# Substitutions in an antibody Fv modelled against a bacterial antitoxin

The target was a bacterial protein annotated as an addiction module antitoxin. Every structure and outcome below came from computation, with nothing measured in an assay.

Target sequence: MYTLLAKPAVEKDLYSINPKDLPALNEKIKSLMTQPRQSHTEKLRGTDGYRLRVGKYRILYEIDDKSKTVTVCKVLHRKEAYR

Starting Fv: VH: QVQLQESGPGLVAPSQSLSITCTVSGFSLSDYFFNWVRQPPGKGLEWLGMIYTSGSTNYNSALKSRLSISKDNSKSQVFLKMNSLHTDDTARYYCARLSGSIMDYWGQGTTVTVSS VL: DIVLTQSPASLSASVGETVTITCRASGNLLVIVAWYQQKQGKSPQLLVYYIDDLADGVPSRFSGSGSGTQYSLKINSLQPDDFGSYYCQHQGERSTFGGGTKLEIK

Folding the sequences together gives this model.
Amino acid sequence: MYTLLAKPAVEKDLYSINPKDLPALNEKIKSLMTQPRQSHTEKLRGTDGYRLRVGKYRILYEIDDKSKTVTVCKVLHRKEAYR
Amino acid sequence: QVQLQESGPGLVAPSQSLSITCTVSGFSLSDYFFNWVRQPPGKGLEWLGMIYTSGSTNYNSALKSRLSISKDNSKSQVFLKMNSLHTDDTARYYCARLSGSIMDYWGQGTTVTVSS
Amino acid sequence: DIVLTQSPASLSASVGETVTITCRASGNLLVIVAWYQQKQGKSPQLLVYYIDDLADGVPSRFSGSGSGTQYSLKINSLQPDDFGSYYCQHQGERSTFGGGTKLEIK
Repeated sequence: MYTLLAKPAVEKDLYSINPKDLPALNEKIKSLMTQPRQSHTEKLRGTDGYRLRVGKYRILYEIDDKSKTVTVCKVLHRKEAYR
Repeated sequence: QVQLQESGPGLVAPSQSLSITCTVSGFSLSDYFFNWVRQPPGKGLEWLGMIYTSGSTNYNSALKSRLSISKDNSKSQVFLKMNSLHTDDTARYYCARLSGSIMDYWGQGTTVTVSS
Repeated sequence: DIVLTQSPASLSASVGETVTITCRASGNLLVIVAWYQQKQGKSPQLLVYYIDDLADGVPSRFSGSGSGTQYSLKINSLQPDDFGSYYCQHQGERSTFGGGTKLEIK
């Protein structure tokens, strides 16, 4: 089981999220501890970063297999994730 | 059996430094993150900082200029150092193992009193 | 920087009553929310993690709930052994504790 961490910037990202969407986001983020690489996971080129889709949101995270750590870096609305 | 035990100086004068050692057993130090947490008498819990398996650290932003956390995997020890002590630093100091983003095992804590 | 505000700061209740302790965050939190119990003179012990998961050996009369900025710990059918202090906590790369709730049993 991986240790789940979140960067401080994620606190600000969550401020604008509709509270109705938080349960689904939390369930998917929690699943990263047992399945850090899922069928909807995209590895970002040139980085240790990954992107996971949850409805209209994107979860950006990093995986460190040596330390067994998943770090959530950003949570973006789909429109903002293309910037 | 998983055990964590803090050992510290007890009484320290203001402006001096505090060093606390957390000795662990029953598991490999190199496999876990660790939190340091303190509790002033009659008050709540305050997070001080965290050390990663890699040895990287994150600190409480209000205290980070005075804090240093390190470890020695071969000795099964995690260290906390705090400089420039004030009487407000009087507290019970705990180390806690972090697994799955939770503090599943805590030491019994060691009391440090900062007094003239 | 997240601030966690617990209420009430102290609470007296009788054995068999149901109590609820609340934790309000200054911003929305992820799933990494925990509750700890601390009996007088002892180290804190994990009760609830990931908002609503019970730690091993914790009775089912304890339950966690919440999302966004509002979280609660509920204790059904209060027992004498439940007296002590309770803390909510959020863990990320940095961690924050609530101010604590002291539960006194009549």

Residues are numbered sequentially along each chain, not by an antibody scheme.

The starting design sat along the target's first strand. Heavy-chain Gly100 and Ser101 hydrogen-bonded to target Thr3 and Leu4, light-chain Glu93 paired its backbone with target Ala6, and heavy-chain Phe33 lay against target Leu5 and Thr69. Light-chain CDR-L1 covered the target's helices around Leu14 and Asn26, while light-chain Asp53 formed a salt bridge with target Lys30.

Each variant was built on and compared with the template, meaning the best design up to that point.

## 1. Heavy-chain S99V

The S99V variant was predicted to associate with the target about as readily as the template, which was retained. Serine and valine at this CDR-H3 position both only grazed target Thr3, so exchanging a hydroxyl for a small hydrophobic branch apparently mattered little.

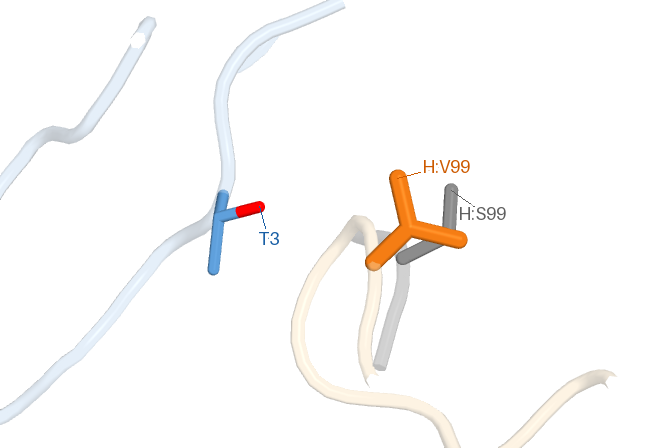
Heavy-chain S99V beside target Thr3, with the old side chain in gray, the new one in orange and target residues in blue. Here and below, any dashes link polar atoms that lie close in one sampled model; the discussion ignores those that don't recur across predictions.

## 2. Light-chain L29F

L29F was computed to reduce affinity and was dropped. Leu29 in CDR-L1 had only brushed target Leu14 and Asn26, yet with phenylalanine the complex could not be modelled reliably. The leucine may have supported the loop's shape in a way that a rigid ring could not.

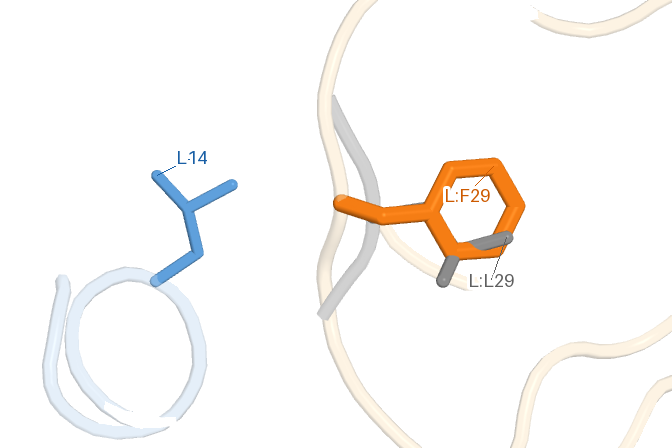
Light-chain L29F near target Leu14.

## 3. Light-chain L29S

The L29S variant was expected to bind less tightly than the template and was set aside. Again, no dependable binding arrangement emerged. Since both a larger aromatic and a small polar residue fared worse, leucine's size and greasiness probably suited the loop itself.

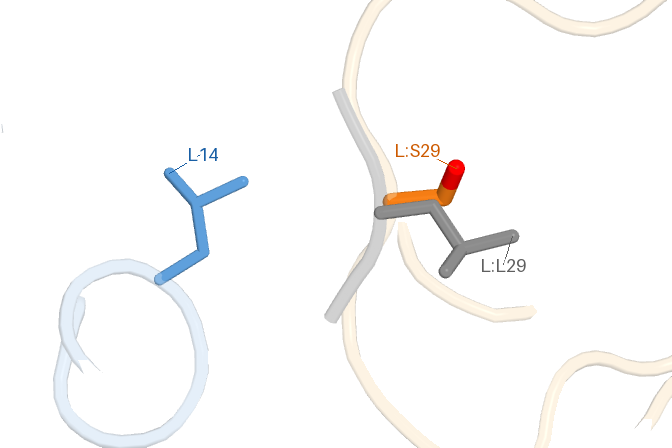
Light-chain L29S near target Leu14.

## 4. Heavy-chain F33H

The F33H variant was modelled as associating more readily and became the template. In CDR-H1, phenylalanine had packed against target Leu5 and Thr69, whereas histidine hydrogen-bonded to Thr69. A smaller ring with polar nitrogens plausibly made a better partner for the threonine hydroxyl. Light-chain Ile32 also gained contact with target Leu5, and light-chain Glu93 reached target Thr71 and formed a salt bridge with target Lys7.

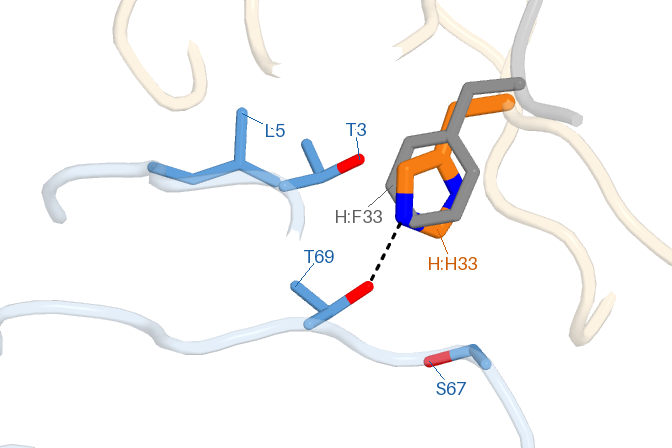
Heavy-chain F33H among target Thr3, Leu5, Ser67 and Thr69.

## 5. Light-chain N28D

N28D was predicted to be strongly affinity-reducing and was discarded. Asn28 in CDR-L1 had hydrogen-bonded to the backbone of target Leu14 and rested against Leu14 and Leu22. Aspartate kept only the Leu14 packing. Though nearly identical in shape, it lacks the amide that can donate a hydrogen bond, and its charge was probably unwelcome beside the leucines.

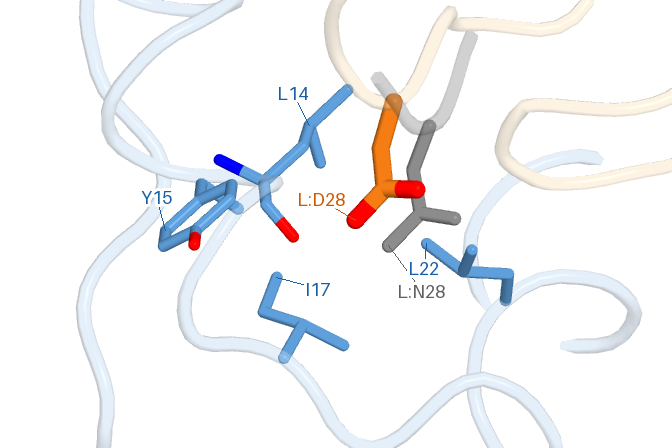
Light-chain N28D with target Leu14, Tyr15, Ile17 and Leu22.

## 6. Light-chain G92T

The G92T variant was expected to bind more tightly and was carried forward. Glycine in CDR-L3 had scarcely reached target Leu5 and Ala6, while threonine packed against target Ala6 and Glu11. The added side chain seemed to fill space between the strand and the following helix.

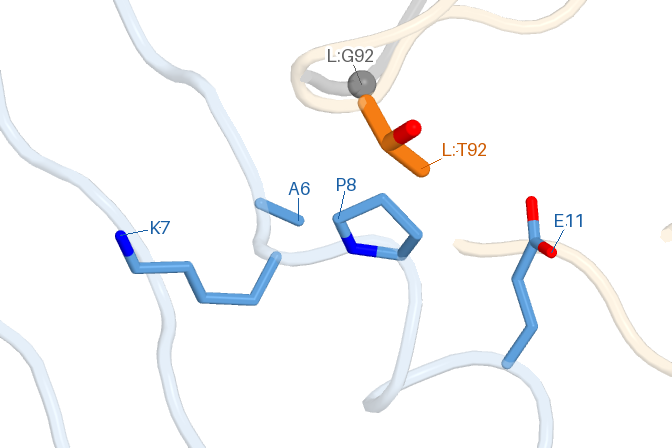
Light-chain G92T with target Ala6, Lys7, Pro8 and Glu11.

## 7. Heavy-chain Y52L/G100A

The Y52L/G100A variant was predicted to associate more readily, and both substitutions entered the template. Position 52 in CDR-H2 only skimmed target Leu5 with either residue, and position 100 in CDR-H3 kept its backbone hydrogen bond to target Thr3. Elsewhere, heavy-chain His33 and light-chain Glu93 gained packing against target Leu5, while Glu93 left target Thr71. The Fv may have settled closer around Leu5, but neither substitution could be credited alone.

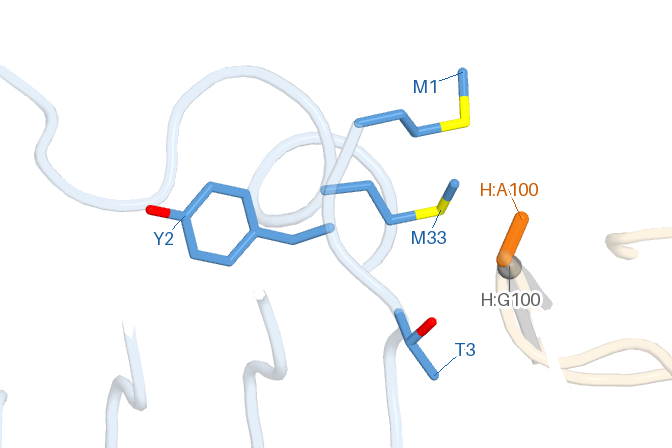
Heavy-chain G100A with target Met1, Tyr2, Thr3 and Met33.

## 8. Light-chain R94F

R94F lowered the computed affinity and was not kept. Arginine and phenylalanine at this CDR-L3 position both lay against target Pro8. Light-chain His90 picked up target Glu11, but heavy-chain His33 lost target Leu5. Aromatic rings often stack well on proline, yet any such benefit may have been outweighed by a shift along the strand.

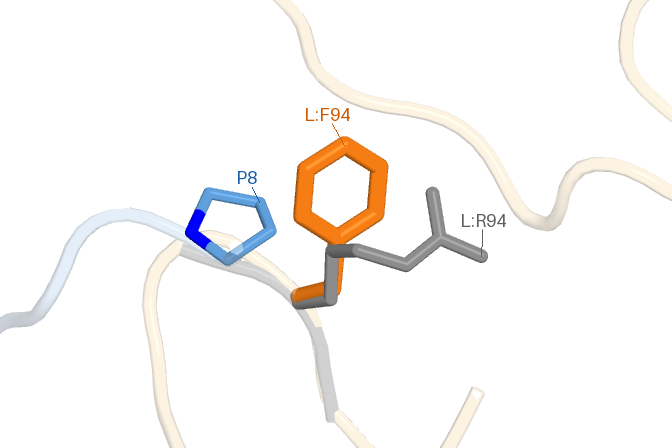
Light-chain R94F beside target Pro8.

## 9. Heavy-chain H33Y

The H33Y variant was expected to bind far less tightly, so histidine stayed. Tyrosine preserved both the packing on target Leu5 and the hydrogen bond to target Thr69, but heavy-chain Thr53 lost contact with target Ser67. The longer side chain may have pushed the neighboring loop away. With phenylalanine also behind histidine, the site appeared to favor a compact polar ring.

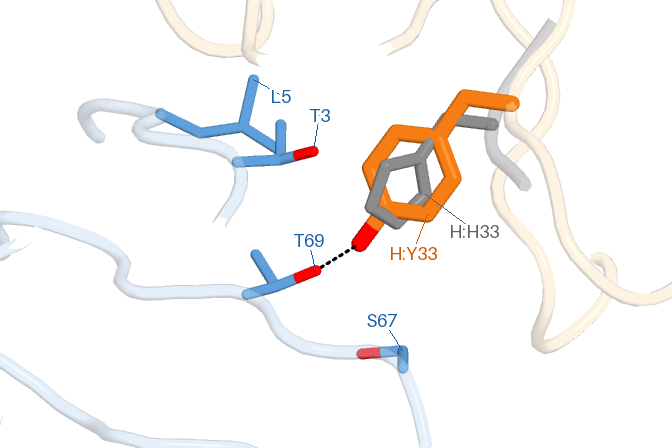
Heavy-chain H33Y among target Thr3, Leu5, Ser67 and Thr69.

## 10. Heavy-chain S99N

The S99N variant was modelled as associating about as readily as the template and was not adopted. Like serine and valine, asparagine made only glancing contact with target Thr3, suggesting that this position contributed little directly.

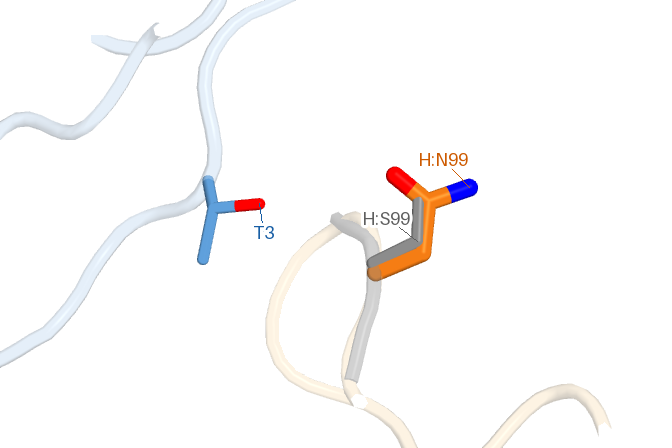
Heavy-chain S99N beside target Thr3.

## 11. Heavy-chain A100E

A100E was roughly affinity-neutral in the prediction, and alanine remained. The hydrogen bond to target Thr3 came from the backbone and survived the exchange. Glutamate found no new partner, so its charged end probably faced solvent.

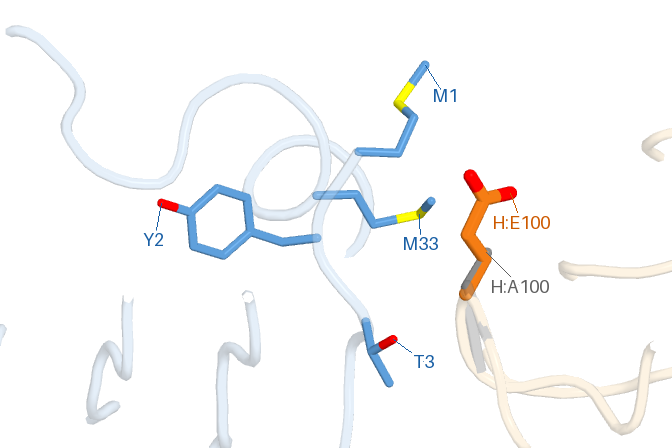
Heavy-chain A100E with target Met1, Tyr2, Thr3 and Met33.

## 12. Light-chain I32L

The I32L variant was expected to bind about as well as the template, which stayed unchanged. Both isomers packed from CDR-L1 against target Leu4 and Leu5. This hydrophobic patch seemed indifferent to where the side chain branched.

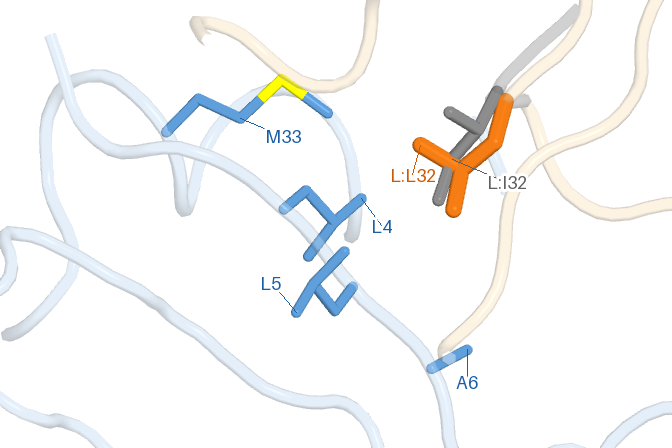
Light-chain I32L with target Leu4, Leu5, Ala6 and Met33.

## 13. Light-chain I32R

The I32R variant was predicted to associate far less readily and was rejected. Isoleucine had nestled against target Leu4 and Leu5, but arginine left the complex without a trustworthy model. A long, charged side chain was probably hard to accommodate against these leucines.

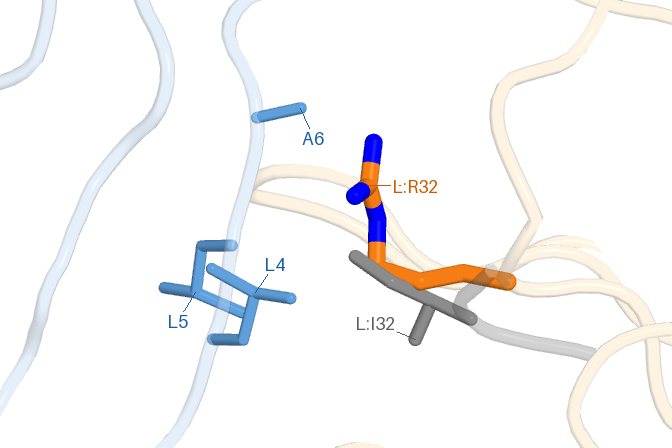
Light-chain I32R with target Leu4, Leu5 and Ala6.

## 14. Heavy-chain S101A

S101A was computed to enhance affinity and joined the template. Serine in CDR-H3 had hydrogen-bonded to the backbone of target Leu4, whereas alanine had no persistent target contact. Meanwhile, heavy-chain Ala100 gained packing against target Met1, and light-chain Tyr50 against target Leu4. Giving up the hydrogen bond may have let the neighboring residues settle into more favorable hydrophobic contact.

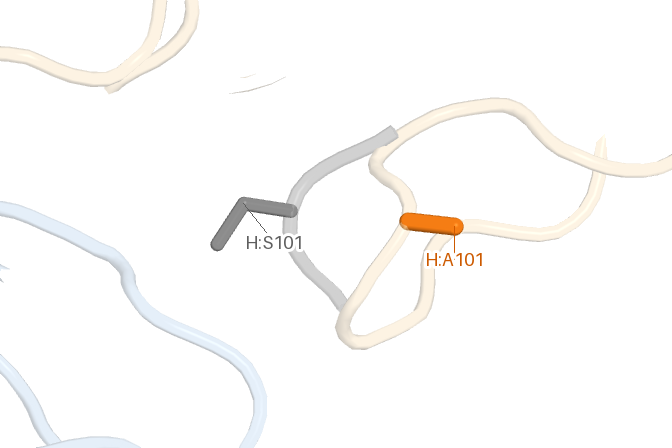
Heavy-chain S101A, with the old binder laid onto the new pose and no target residue close enough to be drawn.

## 15. Heavy-chain A100L

The A100L variant was expected to bind less tightly and was dropped. Leucine kept the backbone hydrogen bond to target Thr3 and the packing on target Met1, and it also reached target Met33. These contacts did not explain the decline. Glutamate had been tolerated here on an earlier template, so size alone was not a clear cause.

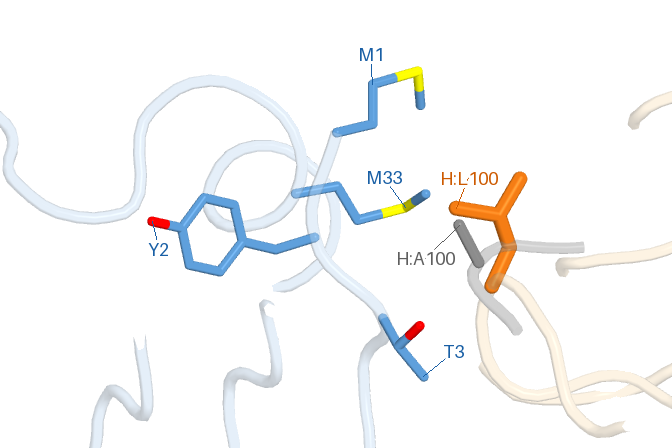
Heavy-chain A100L with target Met1, Tyr2, Thr3 and Met33.

## 16. Light-chain E93I

The E93I variant was modelled as associating less readily, so glutamate was retained. Isoleucine preserved the backbone pairing with target Ala6 and the packing on target Leu5, Lys7 and Pro8, but could not form the salt bridge to Lys7. Light-chain Tyr50 gained a hydrogen bond to the backbone of target Leu4, while heavy-chain His33 lost target Leu5. The missing charge pair was a likely contributor to the decline.

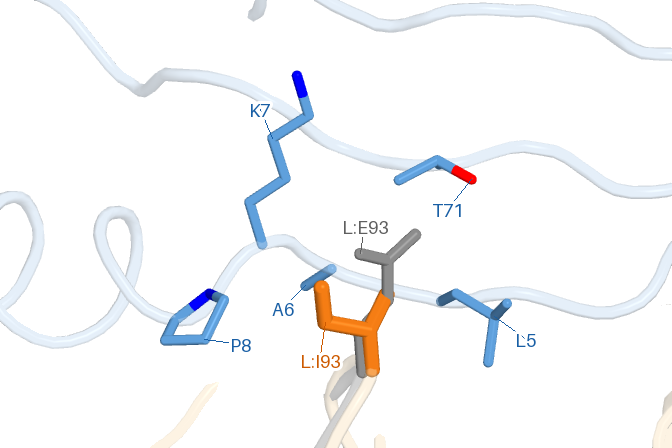
Light-chain E93I with target Leu5, Ala6, Lys7, Pro8 and Thr71.

## The resulting design

The best design combined heavy-chain F33H/Y52L/G100A/S101A with light-chain G92T. Its predicted binding was far better than that of the starting Fv, and its interface was modelled with confidence.

Final Fv: VH: QVQLQESGPGLVAPSQSLSITCTVSGFSLSDYHFNWVRQPPGKGLEWLGMILTSGSTNYNSALKSRLSISKDNSKSQVFLKMNSLHTDDTARYYCARLSAAIMDYWGQGTTVTVSS VL: DIVLTQSPASLSASVGETVTITCRASGNLLVIVAWYQQKQGKSPQLLVYYIDDLADGVPSRFSGSGSGTQYSLKINSLQPDDFGSYYCQHQTERSTFGGGTKLEIK

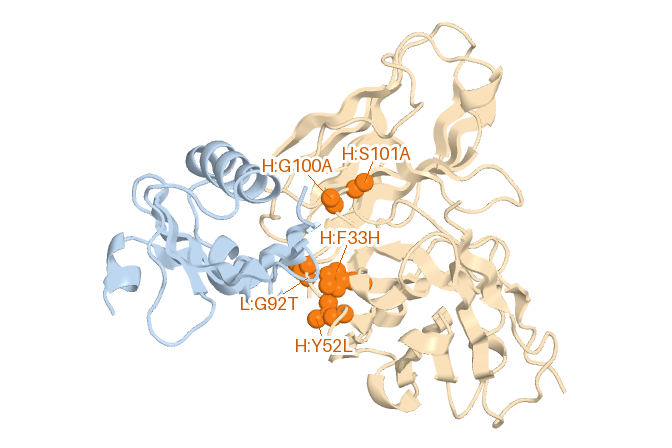
The whole final complex, with the target in pale blue, the binder in pale orange and the side chains that differ from the start as orange spheres.

## What this target wants from a binder

The predictions favored holding the target's first strand through backbone hydrogen bonds from heavy-chain position 100 to Thr3 and light-chain position 93 to Ala6. Around these, they favored light-chain isoleucine or leucine at 32 against target Leu4 and Leu5, threonine at 92 against target Ala6 and Glu11, and glutamate at 93 opposite target Lys7. In the heavy chain, histidine at 33 suited target Thr69, and alanine was preferred to serine at 101, while position 99 tolerated both substitutions tried.

On the target's helices, the models favored the amide of light-chain Asn28 at the Leu14 backbone, with light-chain Leu29 apparently supporting the loop. Light-chain Leu30, Val31 and Tyr50 supplied further packing, and light-chain Asp52 and Asp53 paired with target Lys30, although none of these was varied.

The largest predicted losses came from placing charge beside the target's leucines, at light-chain 28 or 32, and from tyrosine at heavy-chain 33. The predictions also disfavored phenylalanine or serine at light-chain 29, and hydrophobic replacements at light-chain 93 and 94 or leucine at heavy-chain 100, even where these preserved or added packing.